The starting design is a 76-residue minibinder set against regulatory protein RecX from Tropheryma whipplei. All structures and outcomes here are computational predictions, and none comes from an assay.

Target sequence: MRKFLFRRTSPFALGYDKRQVDTFFSAAKVAYENSDPKLRSSLIRNITFKLRRRGYSPKQVDAALDRLERACIFKERQAYVALHGSQAWKEHVASRIQQIADRLQKPPRKRFIRENWGYEPNSVDRVLDRVLGYLRRTGTLSEDEVRSAVFRPSYRGYKTGHVDAYLDEVRLIIIMLEWR

Starting binder: MKEYLKKLKKFFEKNLKEAIKIGDKELAKHYKDLLEIFEKYSDPEEIVDKAFEKHKKFMEKYYGPNSRLFQKLLFI

The binder's Met1, Tyr4, Val48, Phe52 and Phe75 cover a patch that includes target Trp117, Tyr119 and Pro153. Beside it, Glu45 and Asp49 in the binder's third helix form salt bridges with target Arg152. In the binder's C-terminal loop, Arg68 pairs with target Asp62, Asp66 and Glu69 and hydrogen-bonds to the backbone of target Ile44 and Arg45, while Leu69 rests against target Tyr16, Leu51 and Pro58.

Q: What happens with E45A + K56D + R68A + F70M?

A: Predicted affinity falls, and the candidate cannot be placed reliably. Alanine can make neither Glu45's salt bridge nor Arg68's polar network, and methionine replaces the ring lying on target Val150. Lys56 had no consistent partner. Losing Arg68 is a plausible cause, but it is not tested alone.

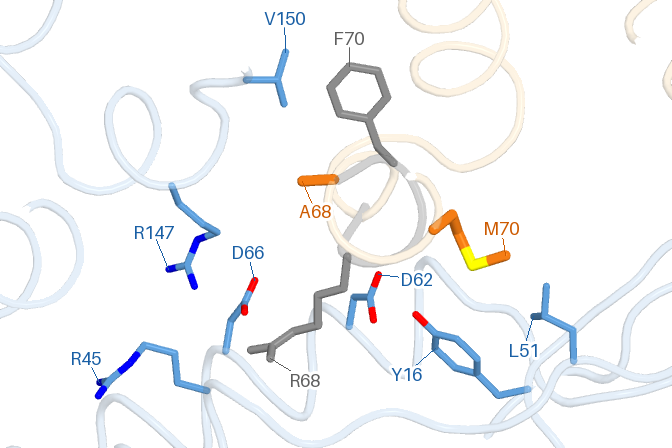
R68A + F70M overlaid on the earlier pose near target Asp62, Asp66 and Val150, with old side chains gray, new ones orange and target residues blue. Only one of the repeated predictions is pictured each time, with dashes for its possible hydrogen bonds; the text goes by what most predictions agree on, which may be fewer bonds.

Q: How does S67Y + K72L fare?

A: Predicted affinity is lower, with no dependable binding geometry. Ser67 and Lys72 only grazed target Asp62 and Thr48, respectively, so lost contacts explain little. Greater bulk or hydrophobicity may disturb the binder's loop.

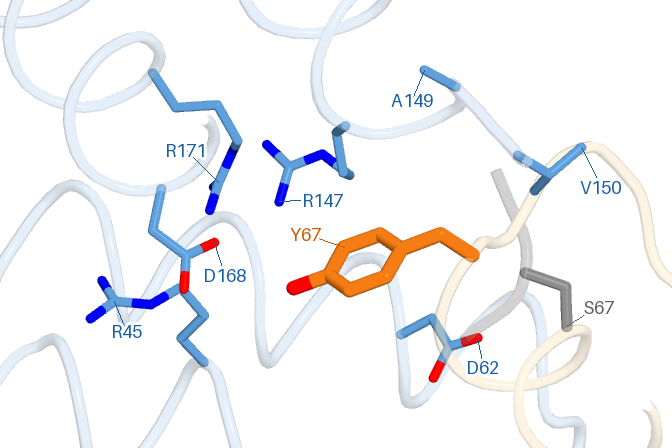
S67Y overlaid on the earlier pose near target Arg45, Asp62 and Arg147.

Q: What about Y4W + N66Y + R68M + K72S?

A: Predicted affinity falls, and the placement is uncertain. Methionine keeps much of Arg68's length but lacks the charge that suits the target's acidic helix. The candidate also enlarges the ring against target Trp117 and alters the peripheral Asn66 and Lys72, so the cause remains open.

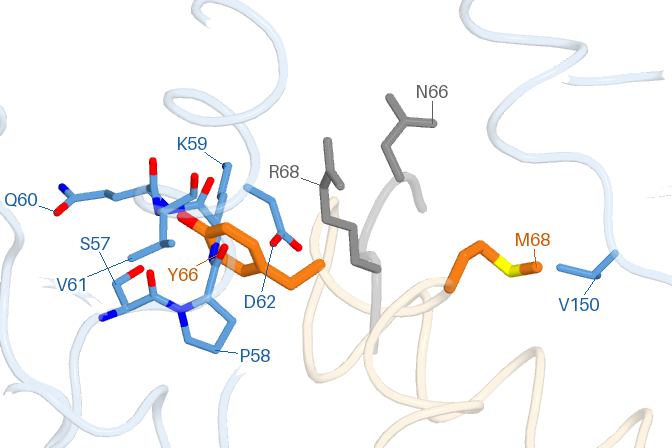
R68M + N66Y overlaid on the earlier pose near target Pro58, Asp62 and Val150.

Q: What does P65T do?

A: Predicted affinity rises, making this the best design so far. Pro65 brushed target Ser148, and threonine has no lasting partner. Elsewhere, binder Tyr62 reaches target Ala13, and Lys72 meets target Tyr119 and hydrogen-bonds to target Thr160, while Ile22 leaves target Leu14. Removing proline's backbone constraint may let the loop settle more favorably.

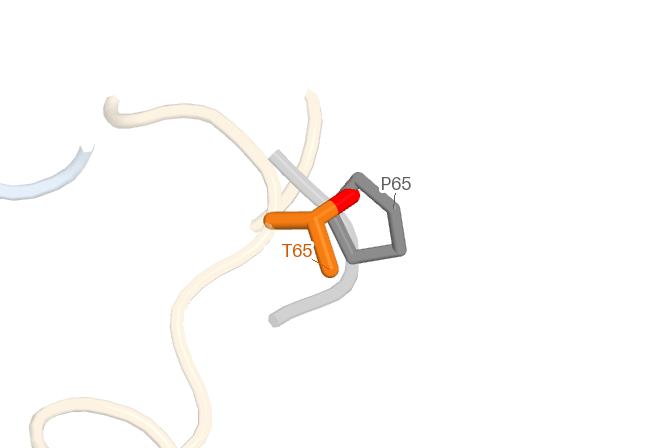
P65T, with no target residue near enough to be drawn.

Q: With Thr65 in place, how does E45Q + D49N compare?

A: Predicted affinity is higher, and both substitutions are kept. The salt bridges to target Arg152 disappear, but Asn49 hydrogen-bonds to that arginine. Gln45 lies against target Trp117, keeps a bond to the target backbone at Tyr155 and adds one at Pro153. Binder Phe52 also reaches target Pro153. Neutral amides may suit this partly hydrophobic surface because they cost less to bury than acids.

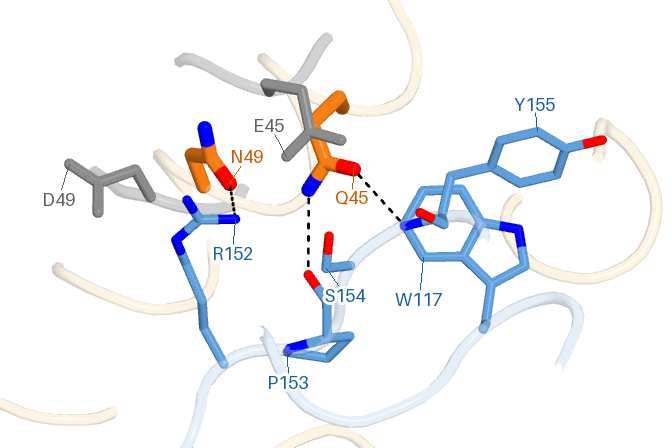
E45Q + D49N beside target Trp117, Arg152, Pro153 and Tyr155.

Q: What follows from L27H + Q45T + K72F + L73R?

A: Predicted affinity falls sharply, and no convincing arrangement emerges. Threonine is probably too short for Gln45's backbone bonds. Phenylalanine cannot reproduce Lys72's hydrogen bond to target Tyr119 or its salt bridge with target Asp164, and arginine brings charge where Leu73 touched target Val150. Leu27 had no regular partner.

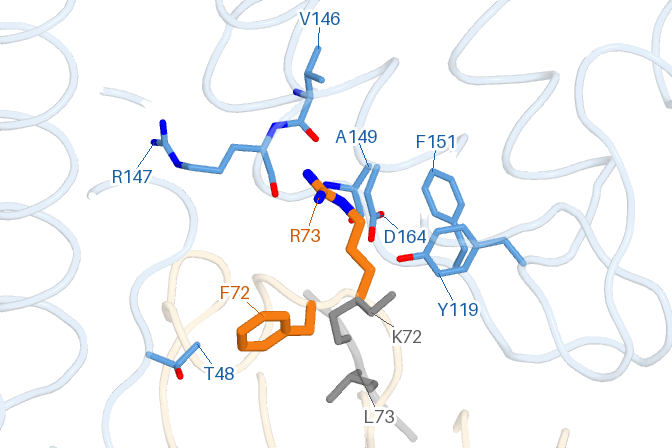
L73R + K72F overlaid on the earlier pose near target Tyr119, Phe151 and Asp164.

Q: How does D24V + Q45S + S67D + L69Y turn out?

A: Predicted affinity is much lower. Val24 gains contact with target Leu14 and Arg53, but Ser45 loses glutamine's backbone bonds. Asp67 gives up serine's hydrogen bond to target Asp62, perhaps through charge repulsion, and sits by target Ser148. Tyr69 no longer occupies leucine's site among target Tyr16, Leu51 and Pro58.

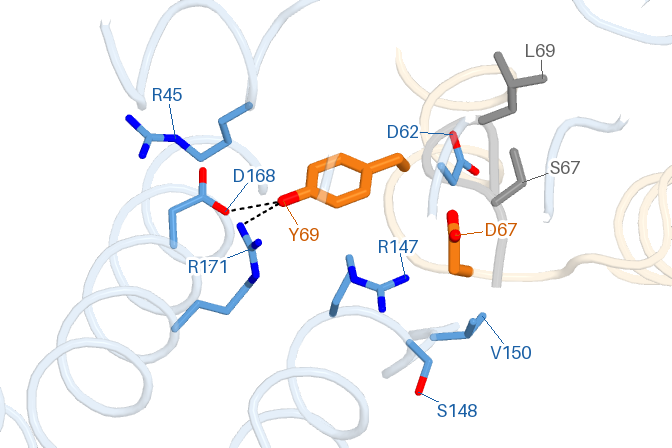
L69Y + S67D, with the old binder overlaid on the new pose, near target Arg45, Asp62 and Ser148.

Q: What is the effect of E18F + S67K?

A: Predicted affinity falls steeply. Phe18, in the binder's first helix, only skims target Leu51. Lys67 trades serine's bond to target Asp62 for a salt bridge with target Asp164. Meanwhile, binder Met1, Tyr4 and Arg68 lose contacts with target Trp117, Pro153 and Ile44, respectively. The new charge pair may come at the cost of a shifted interface.

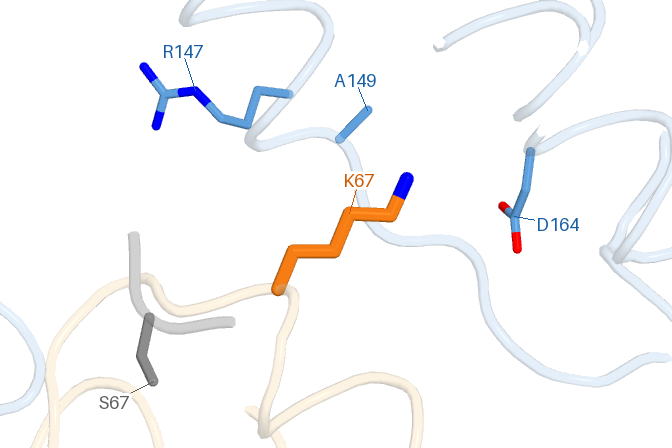
S67K, with the old binder overlaid on the new pose, near target Arg147, Ala149 and Asp164.

Q: And M1P + D24L + F70L + Q71K?

A: Predicted affinity rises sharply, and this becomes the best design so far. Asp24 hardly met the target, whereas Leu24 nestles against target Phe12 and Leu14, a natural hydrophobic match. Pro1 retains contact with target Trp117 and Tyr155, and Leu70 with target Val150. Lys71 loses glutamine's bond to the backbone of target Arg147, and Ser67 loses its bond to target Asp62. Leu24 is the likeliest contributor, though no candidate isolates it.

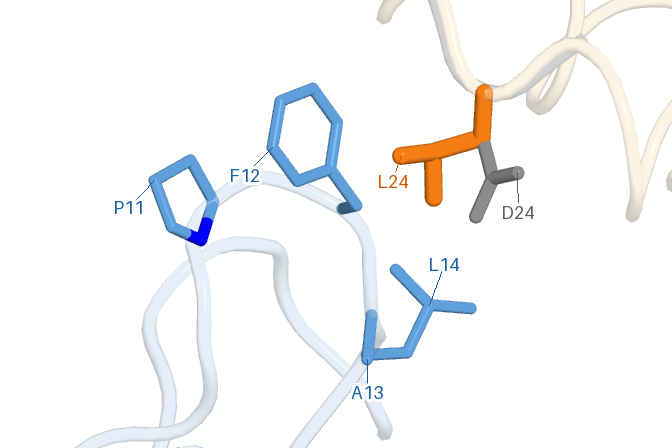
D24L beside target Pro11, Phe12, Ala13 and Leu14.

Q: From that design, where does L27S + F52V + K72M + F75V lead?

A: Predicted affinity is far lower, and the binder finds no well-defined position. Phe52 spanned target Val150 through Pro153, while Phe75 covered a surface including target Tyr119, Pro153 and Thr160. Valines probably cannot fill those spaces. Methionine also lacks Lys72's means of bonding to target Thr160 and Asp164. Leu27 had only a glancing contact with target Leu14.

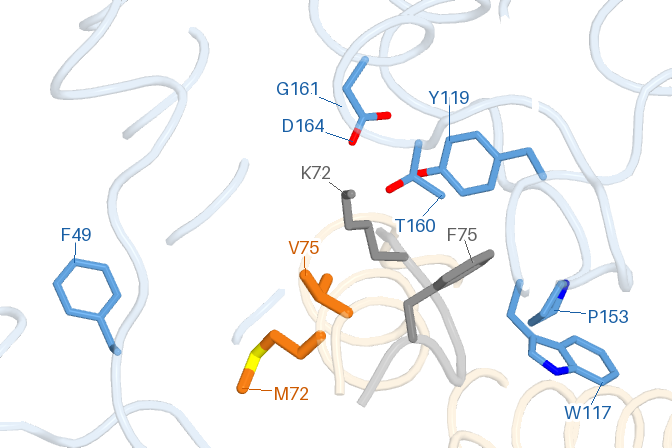
F75V + K72M near target Tyr119, Pro153, Thr160 and Asp164.

Q: What does V48I change?

A: Predicted affinity falls. Valine touched target Trp117 and Pro153, but isoleucine keeps only the tryptophan. Nearby in the binder's third helix, Gln45 loses its tryptophan contact and its backbone bonds. The extra carbon seems to crowd a close fit.

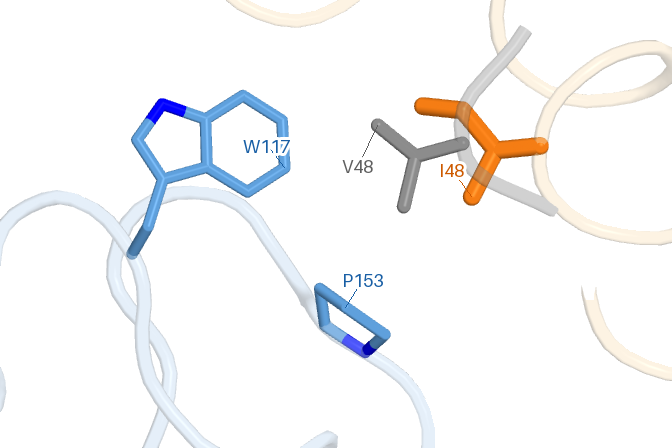
V48I beside target Trp117 and Pro153.

Q: How does L69F compare?

A: Predicted affinity is lower. The ring retains target Tyr16 and Pro58 but loses target Leu51, and binder Tyr4 slips off target Pro153, although Lys72 and Leu73 gain contacts. Branched leucine appears to match this site better than a flat ring.

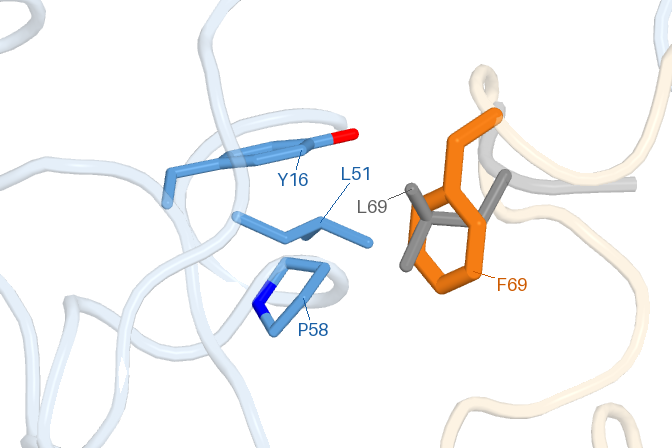
L69F among target Tyr16, Leu51 and Pro58.

Q: What comes of K56S + F75N?

A: Predicted affinity falls a long way. Lys56 was only marginally in touch with target Val150, but Asn75 gives up the phenylalanine's entire footprint. Binder Leu74 moves onto target Tyr119 and Pro153, and Tyr63 and Arg68 lose their bonds to the target backbone. A small polar residue probably cannot hold this end of the loop in place.

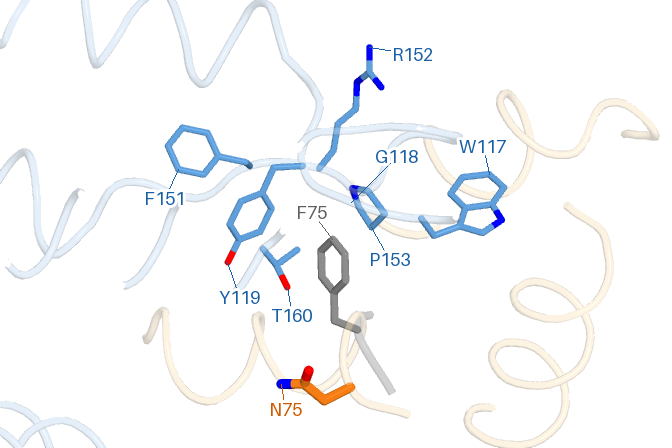
F75N near target Tyr119, Arg152, Pro153 and Thr160.

Q: How about P1E + I22E + L27V + Y63V?

A: Predicted affinity is lower. Glu1 loses target Trp117, Glu22 only brushes target Arg53 despite their opposite charges, and Val27 stays peripheral. Val63 touches target Leu51 and Pro58 but lacks the hydroxyl for tyrosine's bond to the backbone of target Leu14. Binder Leu24 and Leu69 also lose some packing, so the cost may be shared.

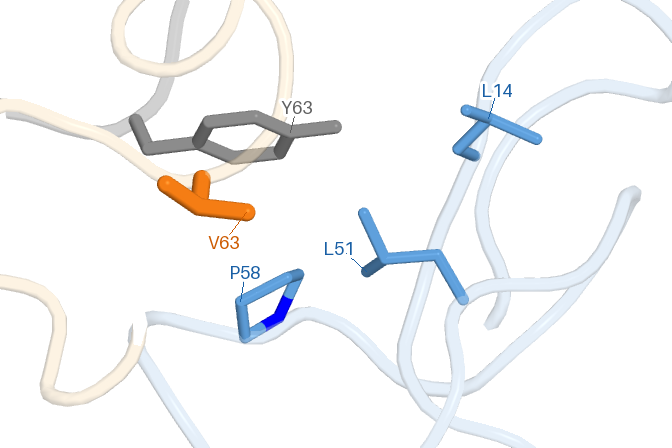
Y63V beside target Leu14, Leu51 and Pro58.

Q: What happens with Y4S + S67N + L69V + F75L?

A: Predicted affinity is far lower. Ser4 hydrogen-bonds to target Trp117 but no longer reaches target Pro153. Asn67 remains marginal, and Val69 keeps leucine's partners. Leu75 merely grazes target Tyr119, and binder Lys72 loses its bonds to target Thr160 and Asp164. This suggests that hydrophobicity alone is not enough at binder position 75.

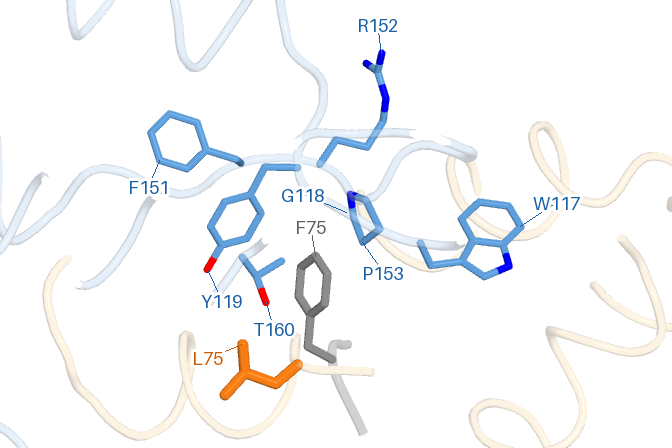
F75L near target Tyr119, Arg152, Pro153 and Thr160.

The best design overall carries M1P + D24L + E45Q + D49N + P65T + F70L + Q71K. Its predicted affinity is far higher than the starting design's, and its interface is modelled with confidence.

Final binder: PKEYLKKLKKFFEKNLKEAIKIGLKELAKHYKDLLEIFEKYSDPQEIVNKAFEKHKKFMEKYYGTNSRLLKKLLFI

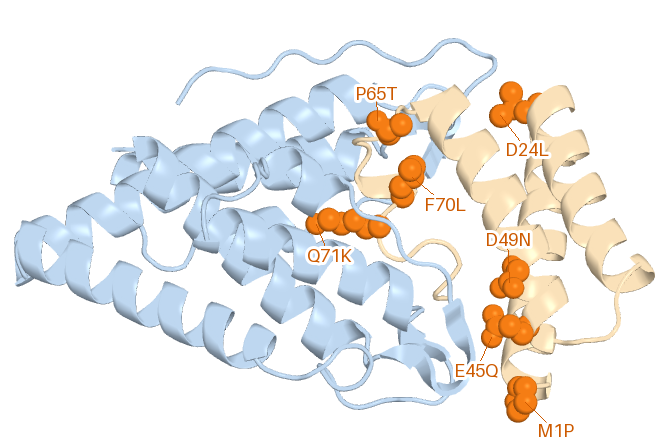
The final complex, with the target pale blue, the binder pale orange and side chains that differ from the start as orange spheres.

Against RecX, the predictions favor close hydrophobic coverage around target Trp117, Tyr119 and Pro153, supplied by aromatic rings at binder positions 4, 52 and 75 and a compact valine at 48. They favor leucine at binder position 69, among target Tyr16, Leu51 and Pro58, and appear to favor it at 24, against target Phe12 and Leu14. Neutral amides at binder positions 45 and 49, tested together, are preferred to acids near target Arg152, and threonine is preferred to proline at 65.

The favored design also keeps Arg68 facing target Asp62 and Asp66, Lys72 facing target Asp164, and Tyr63 bonded to the target backbone. The predictions argue against enlarging binder Val48 or making Leu69 aromatic. They also discourage shrinking the aromatic anchors, shortening Gln45, replacing Ser67 or removing the charges at 68 and 72, although that evidence comes from combined substitutions.